Side-chain chemistry in a minibinder against a DUF306 protein

How can a small protein grip a surface where a few nonpolar side chains lie exposed among charged ones? It has to cover the greasy patches without stranding the nearby charges away from water. That was the problem posed by this site on a DUF306 domain-containing protein from Pseudomonadota. Every structure and every judgment of binding here came from computational prediction, not from measurement.

The target sequence: MAAAPDPAVLGAWRIEQARSEPLLDRSAARVDFGPDGQLAGNGSCNTLRGRYTLSGNTLKIGPIVTTRMACATPTMEQEDRVLTALERAATARVPPHGFLTLADADGAVLLRASRIGAKP

The starting minibinder, 64 residues long: RHFFDARFSPEEIKEAWRTVRASEGEREARELTEMLREVGMLIVRFPNGSGVPIRREYVPLLLQ

Predicted structure:
């Protein structure tokens, strides 16, 4: 099969900031943008999954399904920021330094992440 | 006795699950059901609304 175009967004990302707040040290928060449109990851406490489409920089994430485990309150508050950022995301950019930036429709930054492992 | 969450009608719960399944392929939908059985509860979050809790106990009604 022919390889899909290599959009810079593909692969696994450690979430560093969500909704203007840096995440707690050693956070489990991450997202993986799969080549077939599958989004997977962890919001800090709970696993998450869903579907996405990406056309140019325009990102659309569909409904997100999560588990409902309980963690410490700061972790749960951080998870809510992460999930809300994903729900509102409208654009995705990966500039030359390799950090992922998700922004809303008005261009406000919602989430920043660093790549885990090699660029696919 | 209440089988479903008091905040959501059975119809709302079925529709949320149907919507998630429609956005996934058949394999992914089976994986979601297995995940639900394993962990006991999943939350379906929509871009502009609150999450709908789907409990493992709902599976027989949601699938049949």

The site ran along a target strand bearing Ile64, Val65 and Thr66, with Pro63 before it and Thr67 and Arg68 after it. Nearby on the target lay Arg49 and Arg51, and a helix carrying Asp80 and Glu87. The binder met this surface with its first two helices and first strand. Each mutant was compared with its parent, the best design up to that point.

1. The first mutant was Glu28→Ala + Arg45→Ser + Phe46→Glu. Glu28, in the binder's second helix, sat near the like charge of target Asp36. On the binder's strand, Phe46 touched target Pro63, while Arg45 formed salt bridges with target Asp80 and Glu87, lay against Leu83 and shared a backbone hydrogen bond with Ile64. The mutant ranked far lower, and no reliable complex emerged. Losing the salt bridges was a plausible cause, though the three mutations could not be separated.

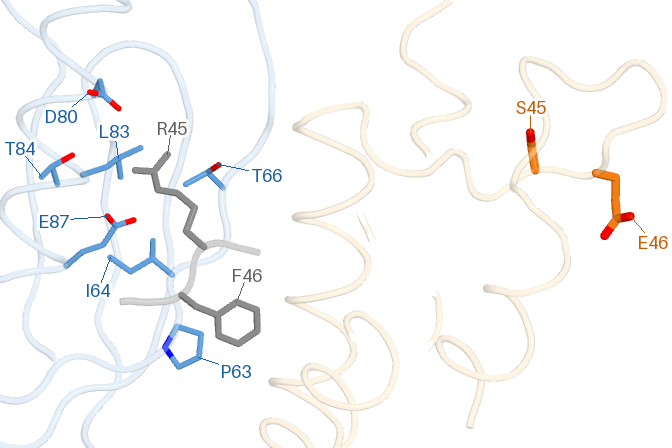
Arg45→Ser + Phe46→Glu near target Pro63, Asp80 and Glu87, with old side chains gray, new ones orange and target residues blue. Dashes in these pictures mark polar contacts in a single prediction; a bond that most other predictions lack is treated as absent in the text.

2. Leu32→Asp changed a second-helix leucine that rested against target Arg49 and Val65. The predicted loss was large, and the binder could not be placed with confidence. An acid beside an arginine may look attractive, but aspartate probably stripped nonpolar cover from Val65 and put a charge where water was scarce.

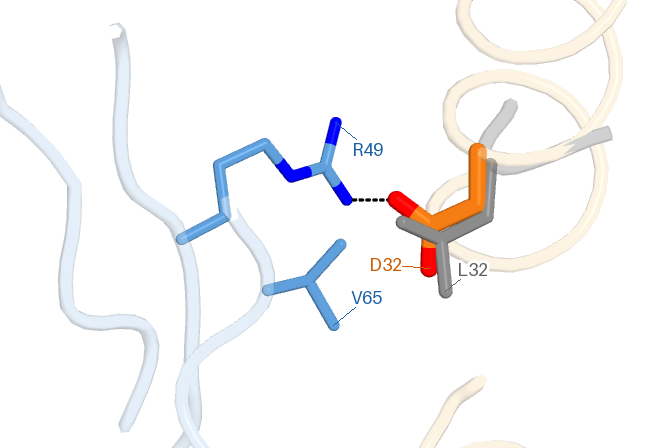
Leu32→Asp beside target Arg49 and Val65.

3. Met41→Phe + Leu42→Lys + Arg45→Val altered the binder's strand. Met41 had touched target Arg68, Leu42 had covered target Val65 and Thr67, and Arg45 had paired with the acids of the target helix. This mutant was predicted to bind far worse and had no dependable docking arrangement. A buried lysine, lost salt bridges or a poorly fitting ring could each have contributed.

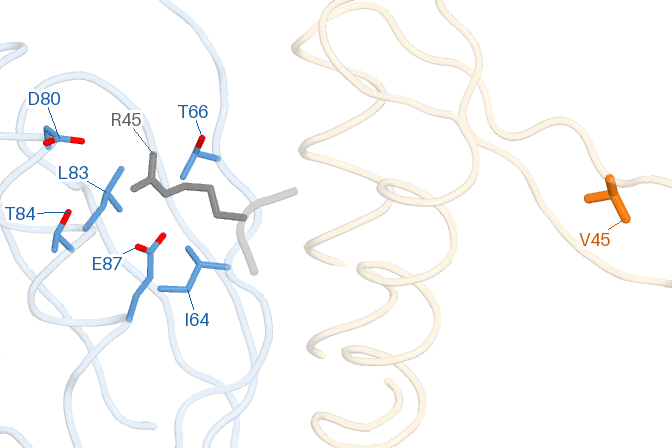
Arg45→Val with target Ile64, Asp80, Leu83 and Glu87.

4. Phe3→Tyr added a hydroxyl to a binder loop residue that had no lasting contact with the target. It was predicted to be harmless but no improvement, so the parent stayed. Tyrosine found no steady partner either, which may explain the indifference, although contacts from binder Val39 to target Thr67 and from the binder's Arg45 side chain to target Ile64 lapsed.

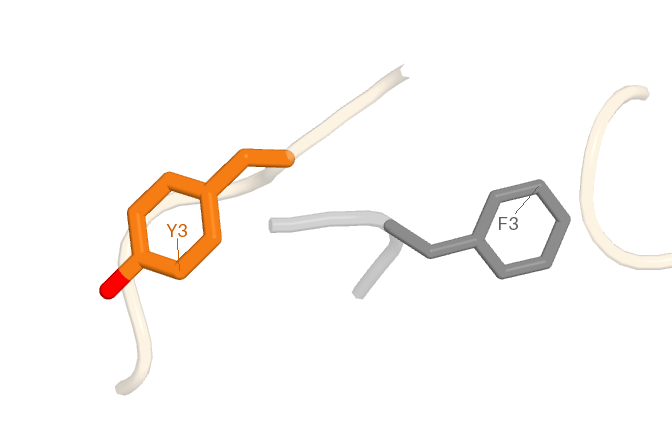
Phe3→Tyr, with no target residue close enough to be drawn.

5. Next came Val20→Ile + Leu32→Val + Ile43→Met. Val20, in the first helix, touched target Val65, and Leu32 touched both Val65 and Arg49. Ile43 lay against target Arg68 and made a backbone hydrogen bond with Thr66. The mutant ranked lower. Ile20 and Met43 kept their partners, but Val32 no longer reached Val65, and the binder's Arg45 side chain left target Ile64. The shorter residue at 32 was a reasonable suspect, though it was not tested alone.

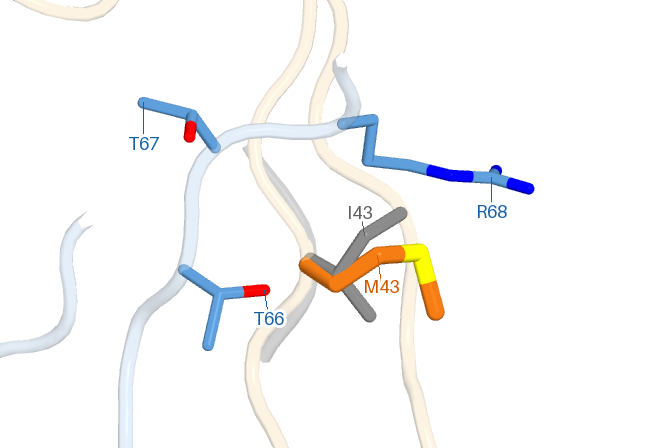
Ile43→Met alongside target Thr66, Thr67 and Arg68.

6. Phe46→Leu replaced the ring that lay on target Pro63. The ranking hardly moved, and the parent was kept. Leucine gave up the proline and only grazed target Glu87, while binder Val39 lost target Thr67. In this parent, at least, the ring appeared dispensable.

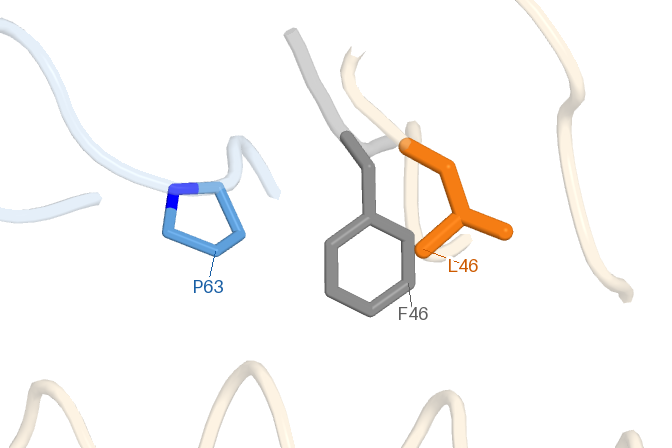
Phe46→Leu next to target Pro63.

7. Phe4→Ala trimmed a binder loop residue with no persistent target contact. It was predicted to be helpful, and this mutant became the parent. Alanine made no steady contact either, and binder Val39 slipped off target Thr67, so the contacts did not explain the gain.

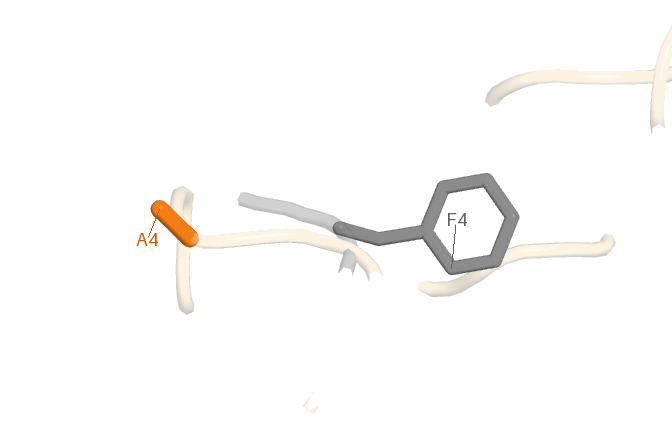
Phe4→Ala, with no target residue near enough to show.

8. Met41→Tyr put an aromatic ring where methionine had leaned on target Arg68. The result was a large predicted loss. Yet tyrosine kept that contact and added a hydrogen bond to the Arg68 backbone. The contacts gave no explanation; perhaps the rigid ring fitted less well than flexible methionine. An extra hydrogen bond did not guarantee a better design.

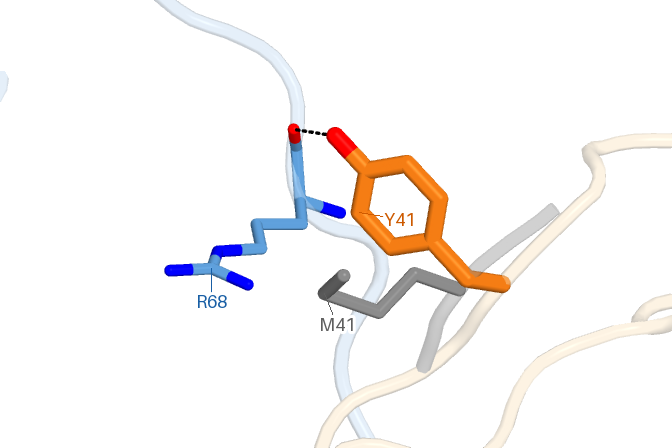
Met41→Tyr beside target Arg68.

9. In Thr19→Phe + Glu24→Gly + Arg45→Val, two mutations fell in the first helix, where Thr19 brushed target Pro63 and Glu24 lay against target Gly50 and Arg51. Arg45 bridged to target Asp80 and Glu87. The combination was predicted to be harmful. Phe19 still only brushed the proline, and Gly24 scarcely reached Arg51. Val45 kept the backbone bond to target Ile64 and touched Ile64 and Glu87, but could form no salt bridge. That loss, or glycine loosening the helix, may have been responsible.

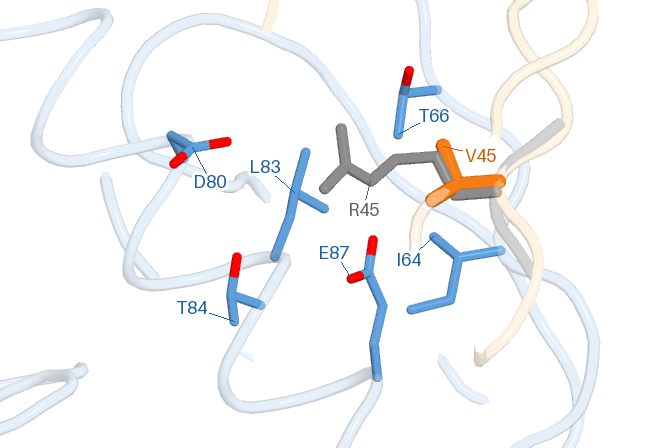
Arg45→Val among target Ile64, Asp80, Thr84 and Glu87.

10. Leu42→Gln placed an amide at the strand position covering target Val65 and Thr67. The mutant ranked far lower, with no trustworthy placement on the target. Glutamine is close to leucine in size, so the likely trouble was polarity: these methyl-bearing neighbors could offer little in return for the water an amide must shed.

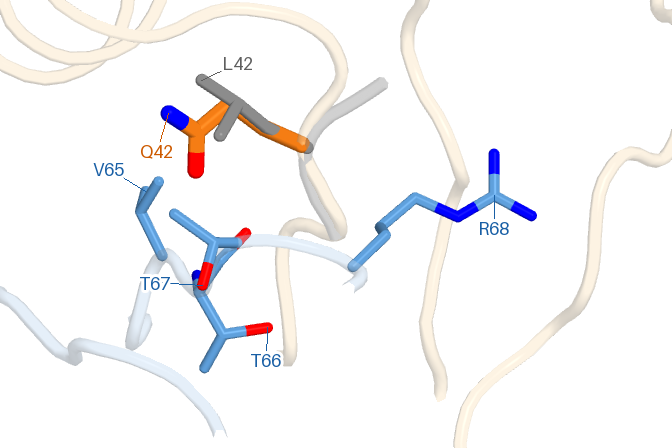
Leu42→Gln with target Val65, Thr66, Thr67 and Arg68.

11. Leu42→Tyr placed a phenol at the same position, again replacing the leucine over target Val65 and Thr67. This mutant was predicted to bind far better and became the parent. Tyrosine kept both contacts and reached target Thr66. Elsewhere, binder Ala4 met target Arg68 and binder Arg45 gained a hydrogen bond to target Thr84, although binder Arg1 approached the like charge of target Arg88. The broad ring probably covered the strand more fully and helped seat the rest of the binder.

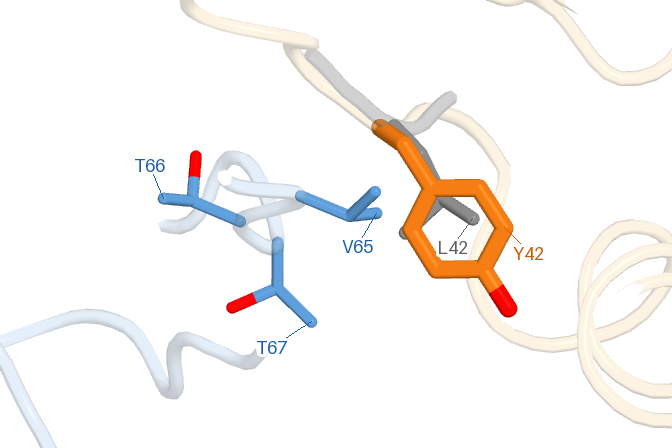
Leu42→Tyr with target Val65, Thr66 and Thr67.

12. Thr19→Ile + Glu28→Val + Tyr58→Asp involved three binder helices. Thr19 had grazed target Pro63, Glu28 had grazed target Arg49, and Tyr58 had no steady target partner. The mutant ranked higher, and all three mutations were carried forward. Contacts at these positions stayed much the same, while binder Glu24 gained contact with target Gly50. That small shift offered little explanation, and no single mutation could take the credit.

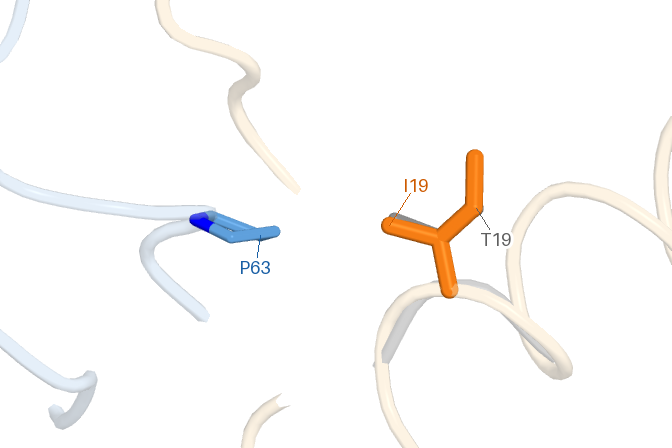
Thr19→Ile near target Pro63.

13. Ala4→Glu + Arg45→Lys + Phe46→Tyr followed. Ala4 had touched target Arg68, Arg45 had engaged target Ile64, Asp80, Leu83, Thr84 and Glu87, and Phe46 had covered target Pro63. Predicted binding was far worse, and no convincing complex formed. Lysine keeps the charge but lacks arginine's broad array of hydrogen-bond donors, which may have mattered, as may either accompanying mutation.

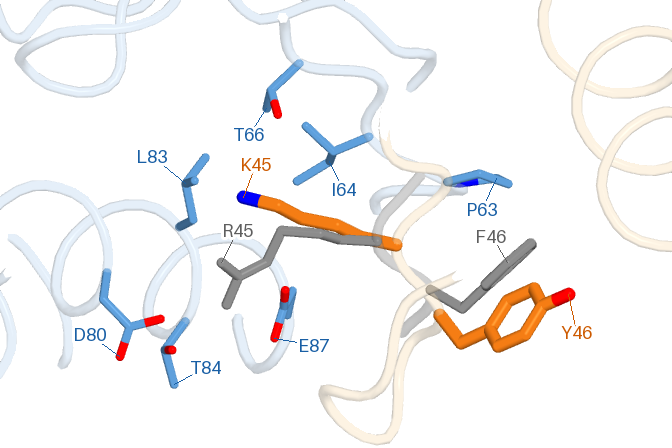
Arg45→Lys + Phe46→Tyr near target Pro63, Asp80, Thr84 and Glu87.

14. Glu24→Met replaced an acid that formed a salt bridge with target Arg49 and lay against Gly50 and Arg51. It was predicted to be harmless, with no clear gain, and the parent stayed. Methionine touched target Gly50, Arg51 and Val65, while binder Leu32 shifted from Arg49 to Val65. Added nonpolar contact may have offset the missing salt bridge.

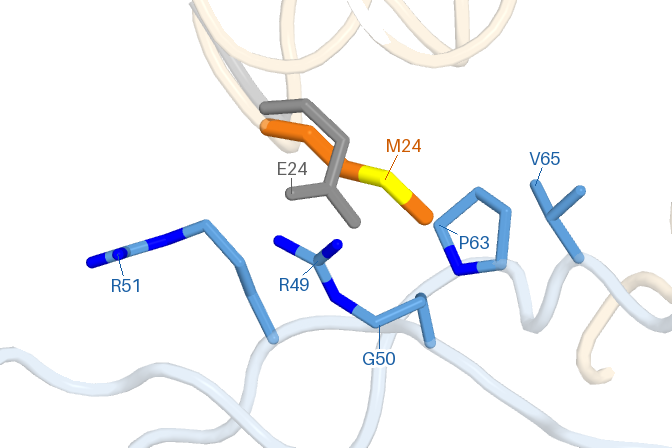
Glu24→Met among target Arg49, Gly50, Arg51 and Val65.

15. Phe46→Ile exchanged the ring on target Pro63 for a branched aliphatic chain. The mutant ranked far lower. Isoleucine only skimmed target Pro63 and Glu87, and binder Ala4 and Val39 lost target Arg68 and Thr67, respectively. Because leucine had been tolerated, losing the ring was an incomplete explanation. Isoleucine's branching next to the backbone, or a greater reliance on the ring in this later parent, could have made the difference.

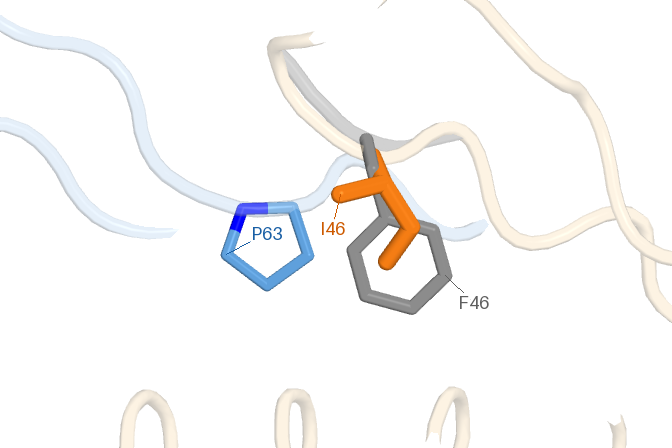
Phe46→Ile next to target Pro63.

16. Glu24→Leu again replaced the acid paired with target Arg49 and touching Gly50 and Arg51. It ranked about level with the parent and was not carried forward. Leucine rested on Arg49 and Gly50, binder Leu32 moved from target Arg49 to Val65, and binder Tyr42 picked up target Thr66 again. As with methionine, nonpolar contact seemed able to stand in for the charge pair.

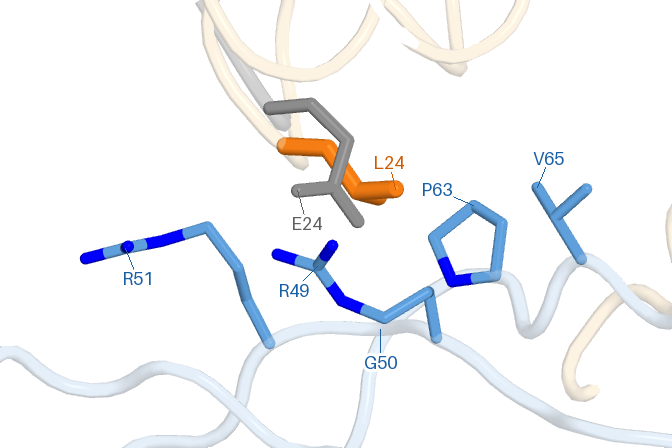
Glu24→Leu among target Arg49, Gly50, Arg51 and Val65.

17. Phe46→Met substituted a flexible, unbranched chain for the ring on target Pro63. It was predicted to be very harmful, and the binder's position became uncertain. Branching could not explain this loss, which suggested that this parent depended on the flat phenyl face, a common partner for proline.

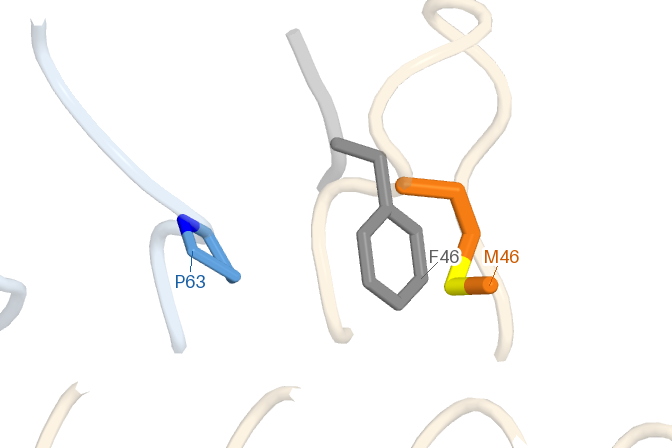
Phe46→Met next to target Pro63.

18. Glu24→Arg reversed the charge facing target Arg49, Gly50 and Arg51. A large predicted loss followed. The new arginine touched all three and made hydrogen bonds to target Gln38 and the Gly50 backbone. Since neutral methionine and leucine had been tolerated, the likely cost was a positive charge beside two target arginines.

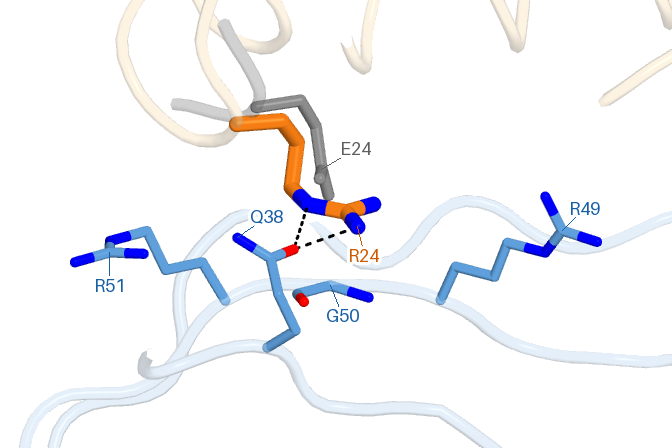
Glu24→Arg among target Gln38, Arg49, Gly50 and Arg51.

19. Ile43→Ser shortened the strand residue that lay against target Arg68 and shared a backbone hydrogen bond with Thr66. The mutant was predicted to bind worse. Serine retained both interactions, but binder Ala4 lost touch with Arg68. Isoleucine probably covered more of that arginine's hydrocarbon stem, and its preference for strand geometry may also have helped.

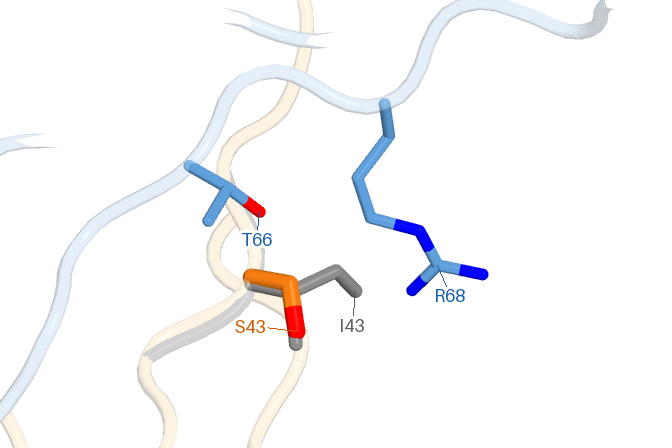
Ile43→Ser alongside target Thr66 and Arg68.

The best design overall was mutant 12, which carried Phe4→Ala + Thr19→Ile + Glu28→Val + Leu42→Tyr + Tyr58→Asp. It ranked far higher than the start, and its interface was predicted with confidence.

Its sequence: RHFADARFSPEEIKEAWRIVRASEGERVARELTEMLREVGMYIVRFPNGSGVPIRREDVPLLLQ

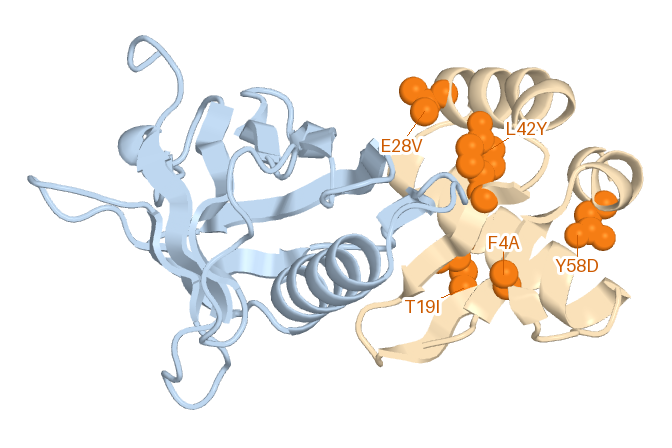
The whole final complex, with the target pale blue, the binder pale orange and side chains that differ from the start as orange spheres.

So what did this target want? The predictions favored a binder strand paired with the target's, through backbone hydrogen bonds from binder positions 43 and 45 to target Thr66 and Ile64. Along it they favored tyrosine at 42 over target Val65 and Thr67, methionine at 41 and isoleucine at 43 against target Arg68, and phenylalanine at 46 on target Pro63. Arginine at 45 reached target Asp80, Thr84 and Glu87, and every mutant lacking it ranked lower, though it was never changed alone. Off the binder's strand, the predictions favored leucine at 32 and alanine over phenylalanine at 4, and accepted glutamate, methionine or leucine at 24.

By the same predictions, the things to avoid in the binder were aspartate at 32, a flexible polar chain such as glutamine at 42, tyrosine at 41, serine at 43, isoleucine or methionine at 46, and a positive charge at 24, facing the target's arginines.